# Fitting a helical minibinder to a PadR family regulator

How do you cover a protein surface that mixes exposed aromatic rings, glycine backbone and flexible, mostly positive side chains? Nonpolar groups need a close fit, while charged groups need partners to repay the cost of losing water. That is the problem at this site on a PadR family transcriptional regulator from Micrococcales.

Target sequence: MNMRFPFSLGVKHRLSGHVMIEPMKEPGALREWQRGVLSPGVLATLADGAAHGYAIAQYLQHMGIGSLKVGILYPVLNRLEADGLVNSHWSEGDRGPGKKVFEITVLGSQQLQSMREEWPRFATAVANLLDADVARPQN

The starting binder has 74 residues and two helices: NMLEFMAREFLEIMQEMLRELKEDLEEIIEEARKKGLSSEDALRAIQAEVAEYAEEFMEHKRSFLRDFLRELAQ

Folding the sequences together gives this model.
């Protein structure tokens, strides 16, 4: 699998160097979808390297999951840690505030592998239910 | 000094959660006005949203206290 680009040009509003991209507001139903996919999304992000919560949110937004509220992301991170799928440690900044850094565990990697094996069938089923091109049933 | 960093991050995250709640409540109020929802329906939606955030605040508090107590024990 090859990550061709970090961000789609279609969602960029304006470039100013260090300015955060302002995503479109999501309706409440999309927040429910985000909650449903956050566990695999977080594990997949951390499989590429340890990260603090802001970096995880930024990466998931870049991948097209949409803007993530802190109130949605941090409970998932805490639950994954309680389940032993991620670990955390505090990184001291020289002159800035310390940050909690998360990393995937061996158990988390195994869970991610299982999710990767199951996801294509599940994603296809959801796509079929939502896709207007398959609105008429097949016998 | 690690304790200070942990407390600062905890407060920053809590502040952001409160900002997010405010935005969500404003959206509920705007939608209620647009759709002409009854006061009862609008109140029910607000109460559900607040209850959801309260659960998330409590989870974050528990995680912070666990880490804080662990650091104190060192």
């Amino acid at each position: 699998m090859n990550m061709r680009f970090p961000f789609s040009l279609g969602v960029k509003h304006r470039l100013s160097g260090h300015v955060m991209i302002e995503p479109m507001k999501e309706p409440g139903a999309l927040r429910e979808w985000q909650r449903g996919v956050l566990s695999p999304g977080v594990l997949a992000t951390l499989a590429d390297g340890a990260a603090h919560g802001y970096a995880i949110a930024q990466y998931l937004q870049h991948m097209g999951i949409g803007s993530l509220k802190v109130g949605i992301l941090y409970p998932v991170l805490n639950r994954l840690e309680a389940d032993g799928l991620v670990n955390s440690h505090w990184s001291e900044g020289d002159r800035g505030p310390g940050k909690k850094v998360f990393e995937i565990t061996v158990l988390g990697s195994q869970q991610l592998q299982s999710m990767r094996e199951e996801w294509p069938r599940f994603a296809t089923a959801v796509a079929n239910l939502l896709d207007a091109d398959v609105a008429r049933p097949q016998n | 000094n690690m304790l200070e960093f942990m407390a600062r991050e905890f407060l920053e995250i809590m502040q952001e959660m409160l900002r997010e709640l405010k935005e969500d409540l404003e959206e509920i109020i705007e939608e209620a006005r647009k759709k002409g929802l009854s006061s009862e329906d609008a109140l029910r939606a607000i109460q559900a949203e607040v209850a959801e955030y309260a659960e998330e605040f409590m989870e974050h508090k528990r995680s912070f206290l666990r880490d804080f107590l662990r650091e104190l024990a060192q």

Every complex here is a computed model, and every binding outcome is a prediction drawn from such models, not a measurement. Each step changes the parent sequence, meaning the best design so far, and is judged against it.

## Helix 1 and its neighbors, from target W90 to G71

In step 1, M6Y in the binder is expected to lower affinity for the target. M6 rests against target W90, whereas the tyrosine variant cannot be placed reliably. A flexible methionine may fit against the indole where a rigid ring cannot. M6 stays.

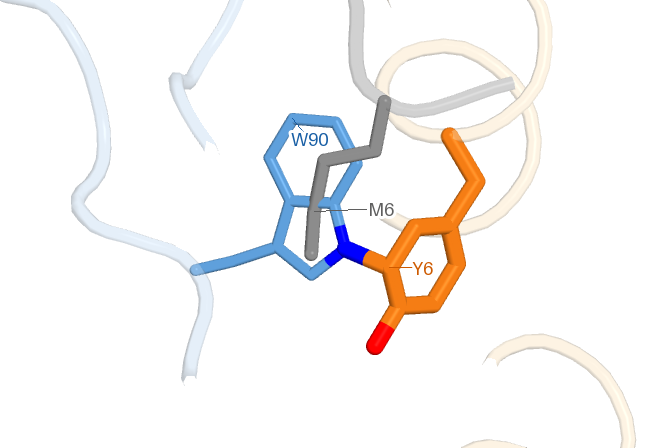
Binder change M6Y beside target W90, with the old side chain in gray, the new one in orange and target residues in blue. Each close-up shows one of several predicted models, with close polar atoms joined by dashes; the description keeps to bonds found in a majority of the models.

Once I13V is made in step 2, the predicted interaction is about the same as in the parent sequence. Isoleucine touches target V70 and Y74, while valine, one carbon smaller, reaches only Y74. The V70 contact therefore looks dispensable, but with nothing gained, I13 is retained.

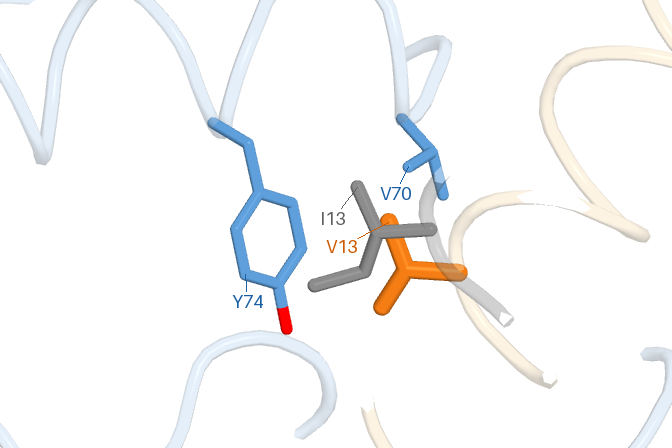
Binder change I13V with target V70 and Y74.

Step 3, R8Q/M17A/E56K, is predicted to be affinity-reducing. In the parent sequence, R8 grazes target P97, M17 covers target V70 and G71, and E56 pairs with target R35 while lying against G71 and P75. The variant has no dependable binding mode. Lost nonpolar surface or a lysine facing arginine could be responsible, but the effects cannot be separated. None of the changes is kept.

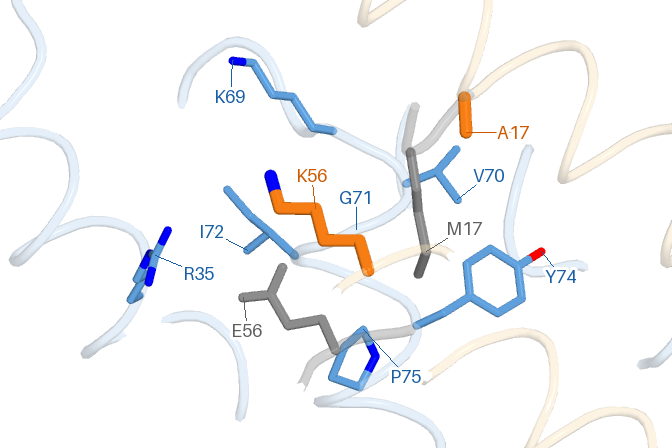
Binder changes E56K and M17A near target R35, V70, G71 and P75.

In step 4, F5G is expected to raise affinity. The phenylalanine lies against the target loop at P97 and G98, which glycine hardly reaches. Elsewhere, binder D67 gains packing and a hydrogen bond with target W90, while binder I13 loses target V70 and binder E49 loses its salt bridge to target R31. Glycine usually destabilizes a helix, but removing the ring may let the binder settle better around W90. F5G enters the parent sequence.

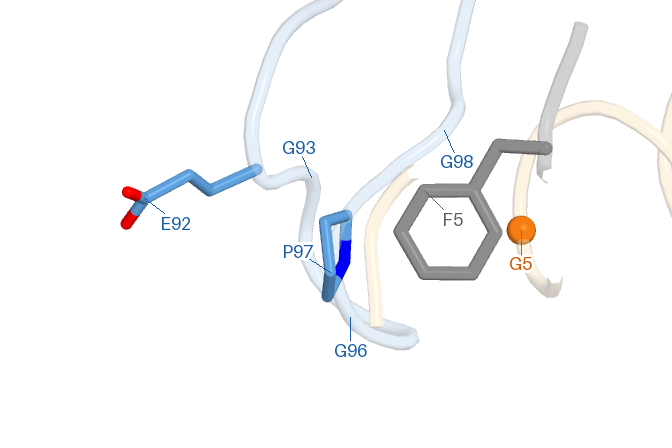
Binder change F5G beside target E92, P97 and G98.

## Helix 2 along target G71, P75 and N78

With E59W made in step 5, modeled binding is roughly preserved. The glutamate lies against target P75 and N78. With tryptophan, the binder shifts and the position makes a backbone-mediated hydrogen bond to N78 instead. The large ring brings no evident benefit and is not adopted.

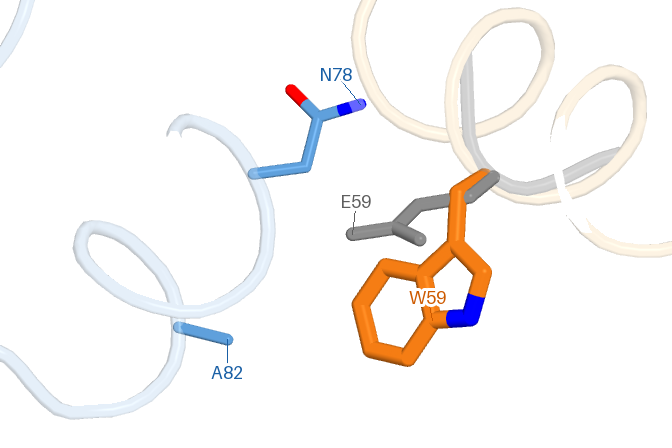
Binder change E59W near target N78 and A82, with the old binder superimposed on the new pose.

The prediction for step 6, E56A, is strongly affinity-enhancing. In the current parent sequence, E56 sits against target G71 and P75 without its original salt bridge to R35. Alanine keeps the G71 contact, binder Y53 now meets G71 too, and binder I13 reaches target Y54. A plausible reading is that an unpaired carboxylate is costly against this nonpolar patch, whereas a small, helix-friendly methyl group allows a closer fit. E56A is carried forward with F5G.

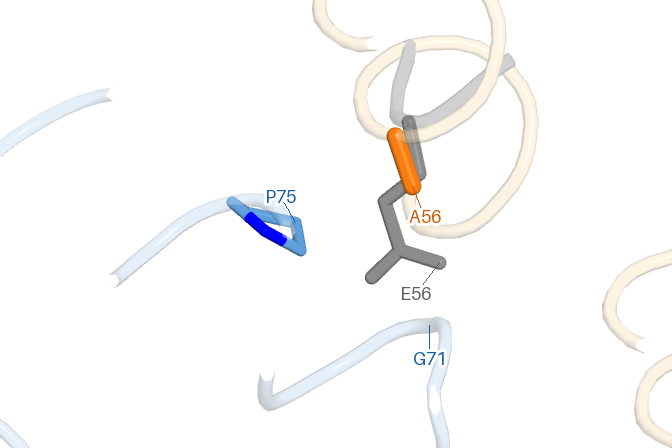
Binder change E56A with target G71 and P75.

## The middle of helix 1, facing target Y74 and K100

In step 7, I13A is expected to lower affinity. Alanine still touches target Y74 but loses Y54. New contacts from binder R8 to target P97 and binder M17 to target Y74 apparently do not compensate. Since valine is tolerated in step 2, this position seems to need some branched, nonpolar bulk. I13 stays.

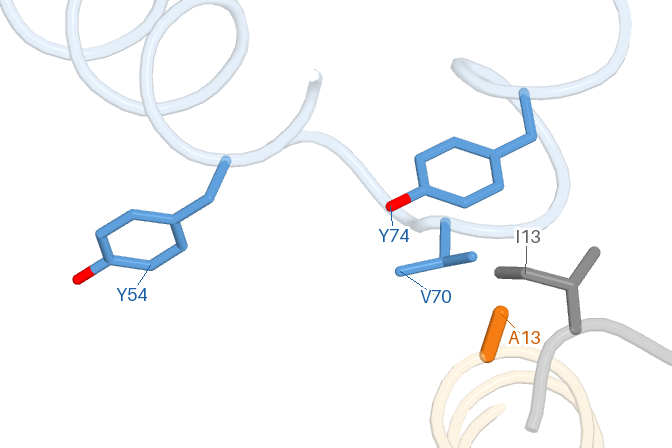
Binder change I13A among target Y54, V70 and Y74.

Once N1F/E9D/R66Y is made in step 8, the predicted interaction is undermined. E9 lies against target W90 and K99 and hydrogen-bonds to the K100 backbone. The shorter aspartate keeps W90 and forms a salt bridge with K99, but loses the backbone bond. Binder Y66 gives up the arginine's salt bridge to target E81, and F1 loses a faint contact with target P97. The binder also shifts, and its I13 leaves target Y54. No single cause can be assigned, and the set is dropped.

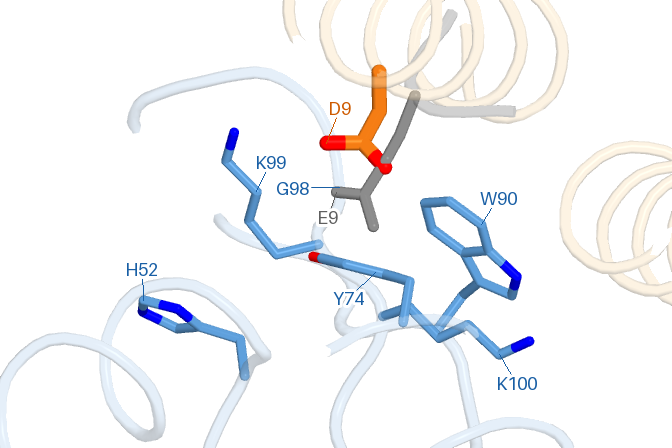
Binder change E9D near target W90, K99 and K100.

Step 9, M17L, is computed to be affinity-reducing. Methionine spans target V70 and G71, but leucine meets only V70, and binder I13 again loses target Y54. Both side chains are hydrophobic, which suggests that the reach of the unbranched chain matters. M17 is retained.

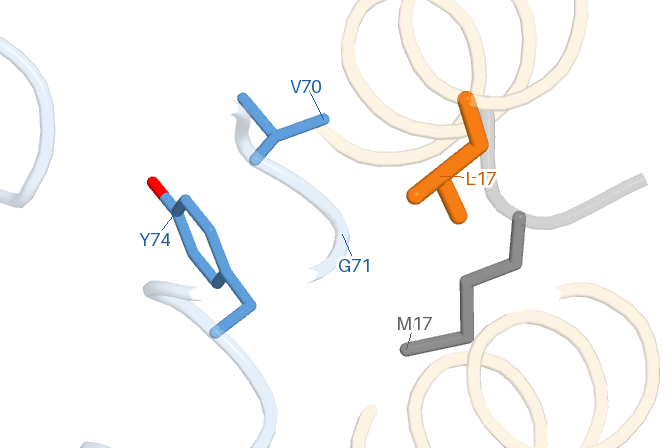
Binder change M17L with target V70, G71 and Y74.

## Helix 2 and the rim of the interface

In step 10, E23D/Y53L/E59D is expected to leave affinity essentially intact. Binder position 23 has no lasting target contact either way. Leucine loses the tyrosine's contact with target G71, while D59 packs and hydrogen-bonds with target N78, which E59 now only brushes. The gain and loss may cancel, or both may be minor. The parent sequence is unchanged.

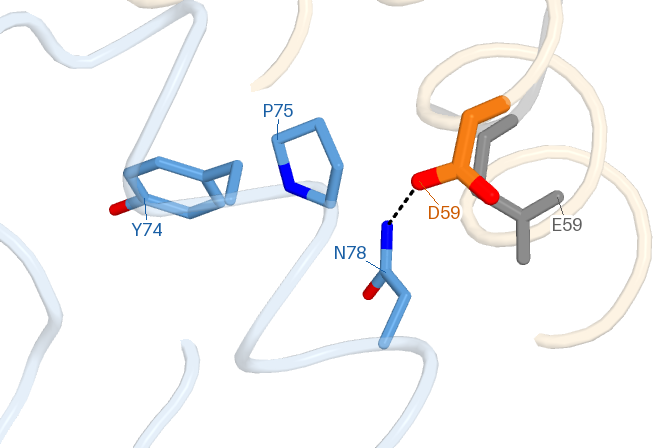
Binder change E59D with target Y74, P75 and N78.

After V50T in step 11, the modeled interaction holds at about the same level. Neither valine nor the similarly shaped, more polar threonine engages the target consistently, which fits a neutral result. V50 stays.

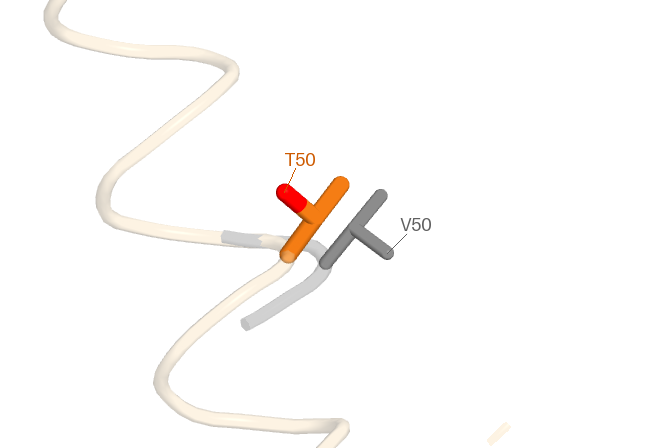
Binder change V50T, with no target residue near enough to show.

## Polar contacts across both helices

Step 12, M6L/E20R/H60V, is predicted to be strongly affinity-reducing. In the parent sequence, M6 meets target W90 and H60 meets target Y74. Binder E20 lies along target K69 and V70 and hydrogen-bonds to the backbone of V70 and G71. The variant yields no trustworthy complex. Arginine cannot replace a carboxylate as an acceptor for backbone amides, so E20R is a reasonable suspect, though the other changes may contribute. All are discarded.

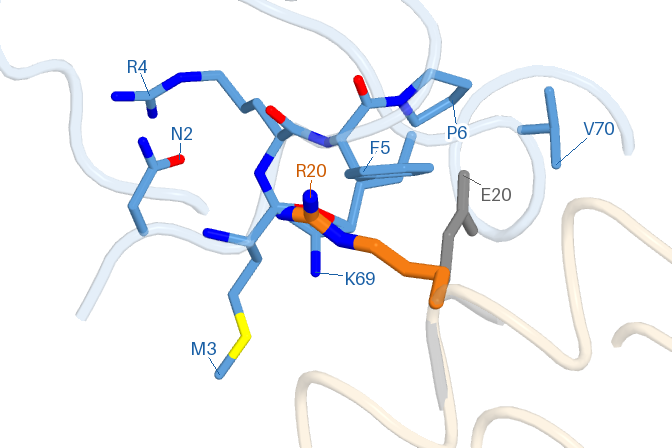
Binder change E20R near target K69 and V70, with the variant overlaid on the earlier design's pose.

In step 13, I13R/E20R/E49M is expected to lower affinity sharply. Again the binder cannot be positioned with confidence. Besides replacing E20, the set puts a charge where I13 meets target Y54 and Y74, and removes the E49 salt bridge to target R31, which is present again in this parent sequence. Making the binder so much more positive probably suits this basic site poorly. Nothing is kept.

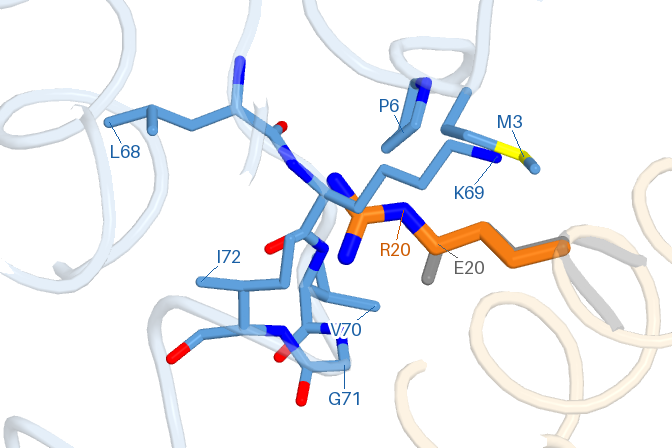
Binder change E20R beside target K69, V70 and G71, with the variant placed on the earlier design's pose.

Once E9D/E27K/E59R is made in step 14, predicted binding is weakened. D9 keeps target W90 but loses K99 and the K100 backbone bond. Binder position 27, previously out of contact, now brings a lysine near target K69, and R59 only skims target P75 and N78, much as E59 skims N78. Shorter reach and charge repulsion are both plausible causes. The parent sequence stands.

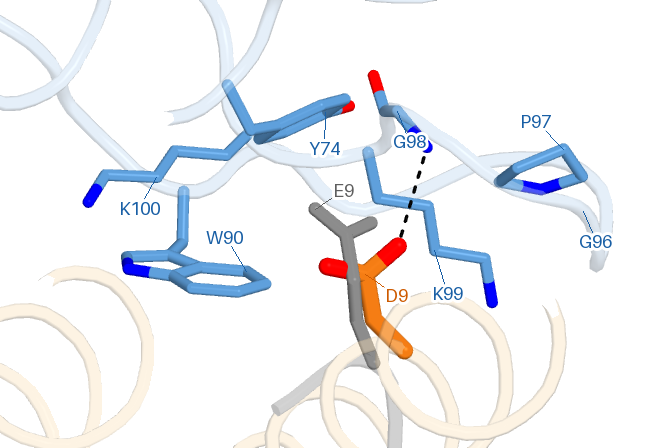
Binder change E9D with target W90, G98, K99 and K100.

The prediction for step 15, N1S/H60Q/S63V, is affinity-enhancing. Q60 keeps the histidine's contact with target Y74 and adds a hydrogen bond to N78. V63 trades the serine's hydrogen bond to target K100 for packing against N78. Binder position 1 still just grazes target P97, and binder I13 loses target Y54. Better coverage of N78 is a likely explanation, although no change is tested alone. All three join the parent sequence.

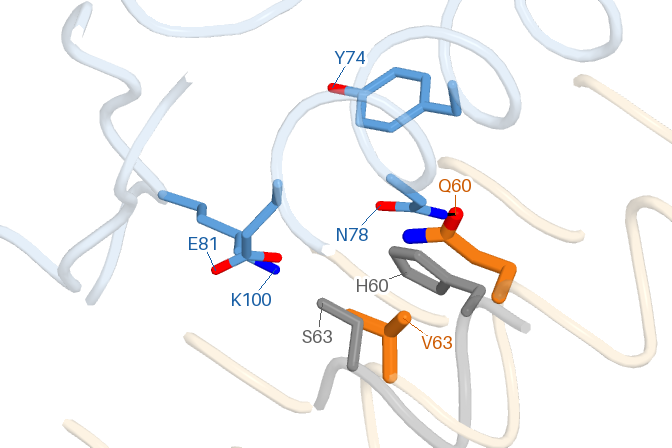
Binder changes H60Q and S63V with target Y74, N78, E81 and K100.

## The edge of helix 1, beside target P97 and K99

In step 16, R8E is expected to lower affinity. Either side chain makes only glancing contact with target P97, so the local contacts do not explain the result. Binder E12 gains a salt bridge to target K99, but binder D67 loses its packing and hydrogen bond with target W90, which may matter more. R8 stays.

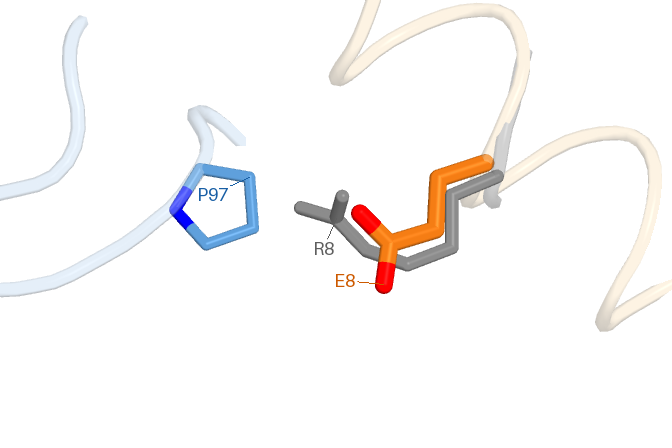
Binder change R8E beside target P97.

With R8E/E12M/E71Q made in step 17, the modeled interaction is weakened. E8 now rests on target P97, M12 gains a faint contact with target K99, and binder position 71 remains without a steady partner. These contacts offer no clear cause, though the result agrees with R8E alone. The set is not adopted.

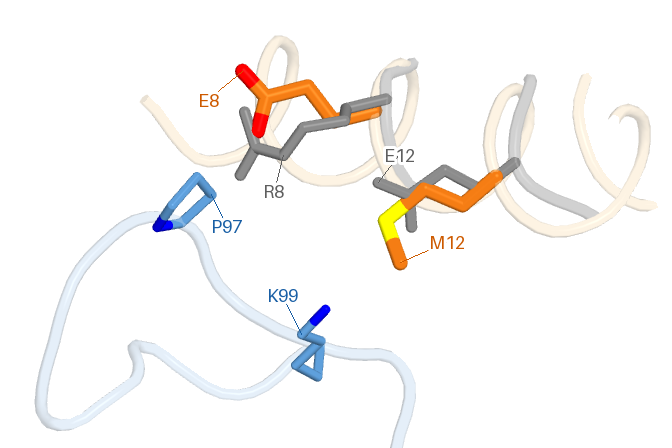
Binder changes R8E and E12M with target P97 and K99.

## The interface as a whole

The best design carries N1S/F5G/E56A/H60Q/S63V. Its interface is modeled with confidence, and it is predicted to bind far better than the starting binder.

Final sequence: SMLEGMAREFLEIMQEMLRELKEDLEEIIEEARKKGLSSEDALRAIQAEVAEYAEAFMEQKRVFLRDFLRELAQ

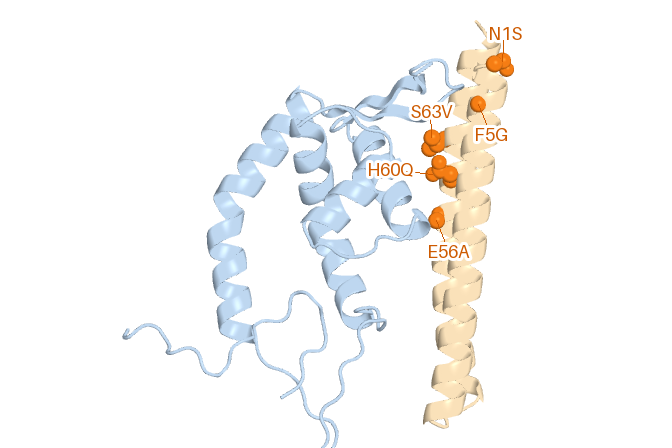
The final complex, with the target in pale blue, the binder in pale orange and side chains that differ from the start as orange spheres.

On helix 1, the predictions favor well-fitted nonpolar side chains: methionines at 2 and 6 against target W90, a branched residue at 13 against Y74, and methionine at 17 across V70 and G71. They also favor keeping the glutamates at binder positions 9 and 20, which reach the target backbone, although that evidence comes from combined changes.

On helix 2, they favor alanine at 56 against target G71, and glutamine at 60 together with valine at 63 around target N78. Complementary charges complete the modeled interface: binder D24 pairs with target R31 and K69, binder E52 with R35, binder R66 with E81, and binder D67 with K100 while also engaging W90.

In the binder, the predictions prefer glycine to phenylalanine at 5, and argue against tyrosine at 6, glutamate at 8, alanine at 13 and leucine at 17. More tentatively, they argue against new positive charges facing the target's lysines and arginines.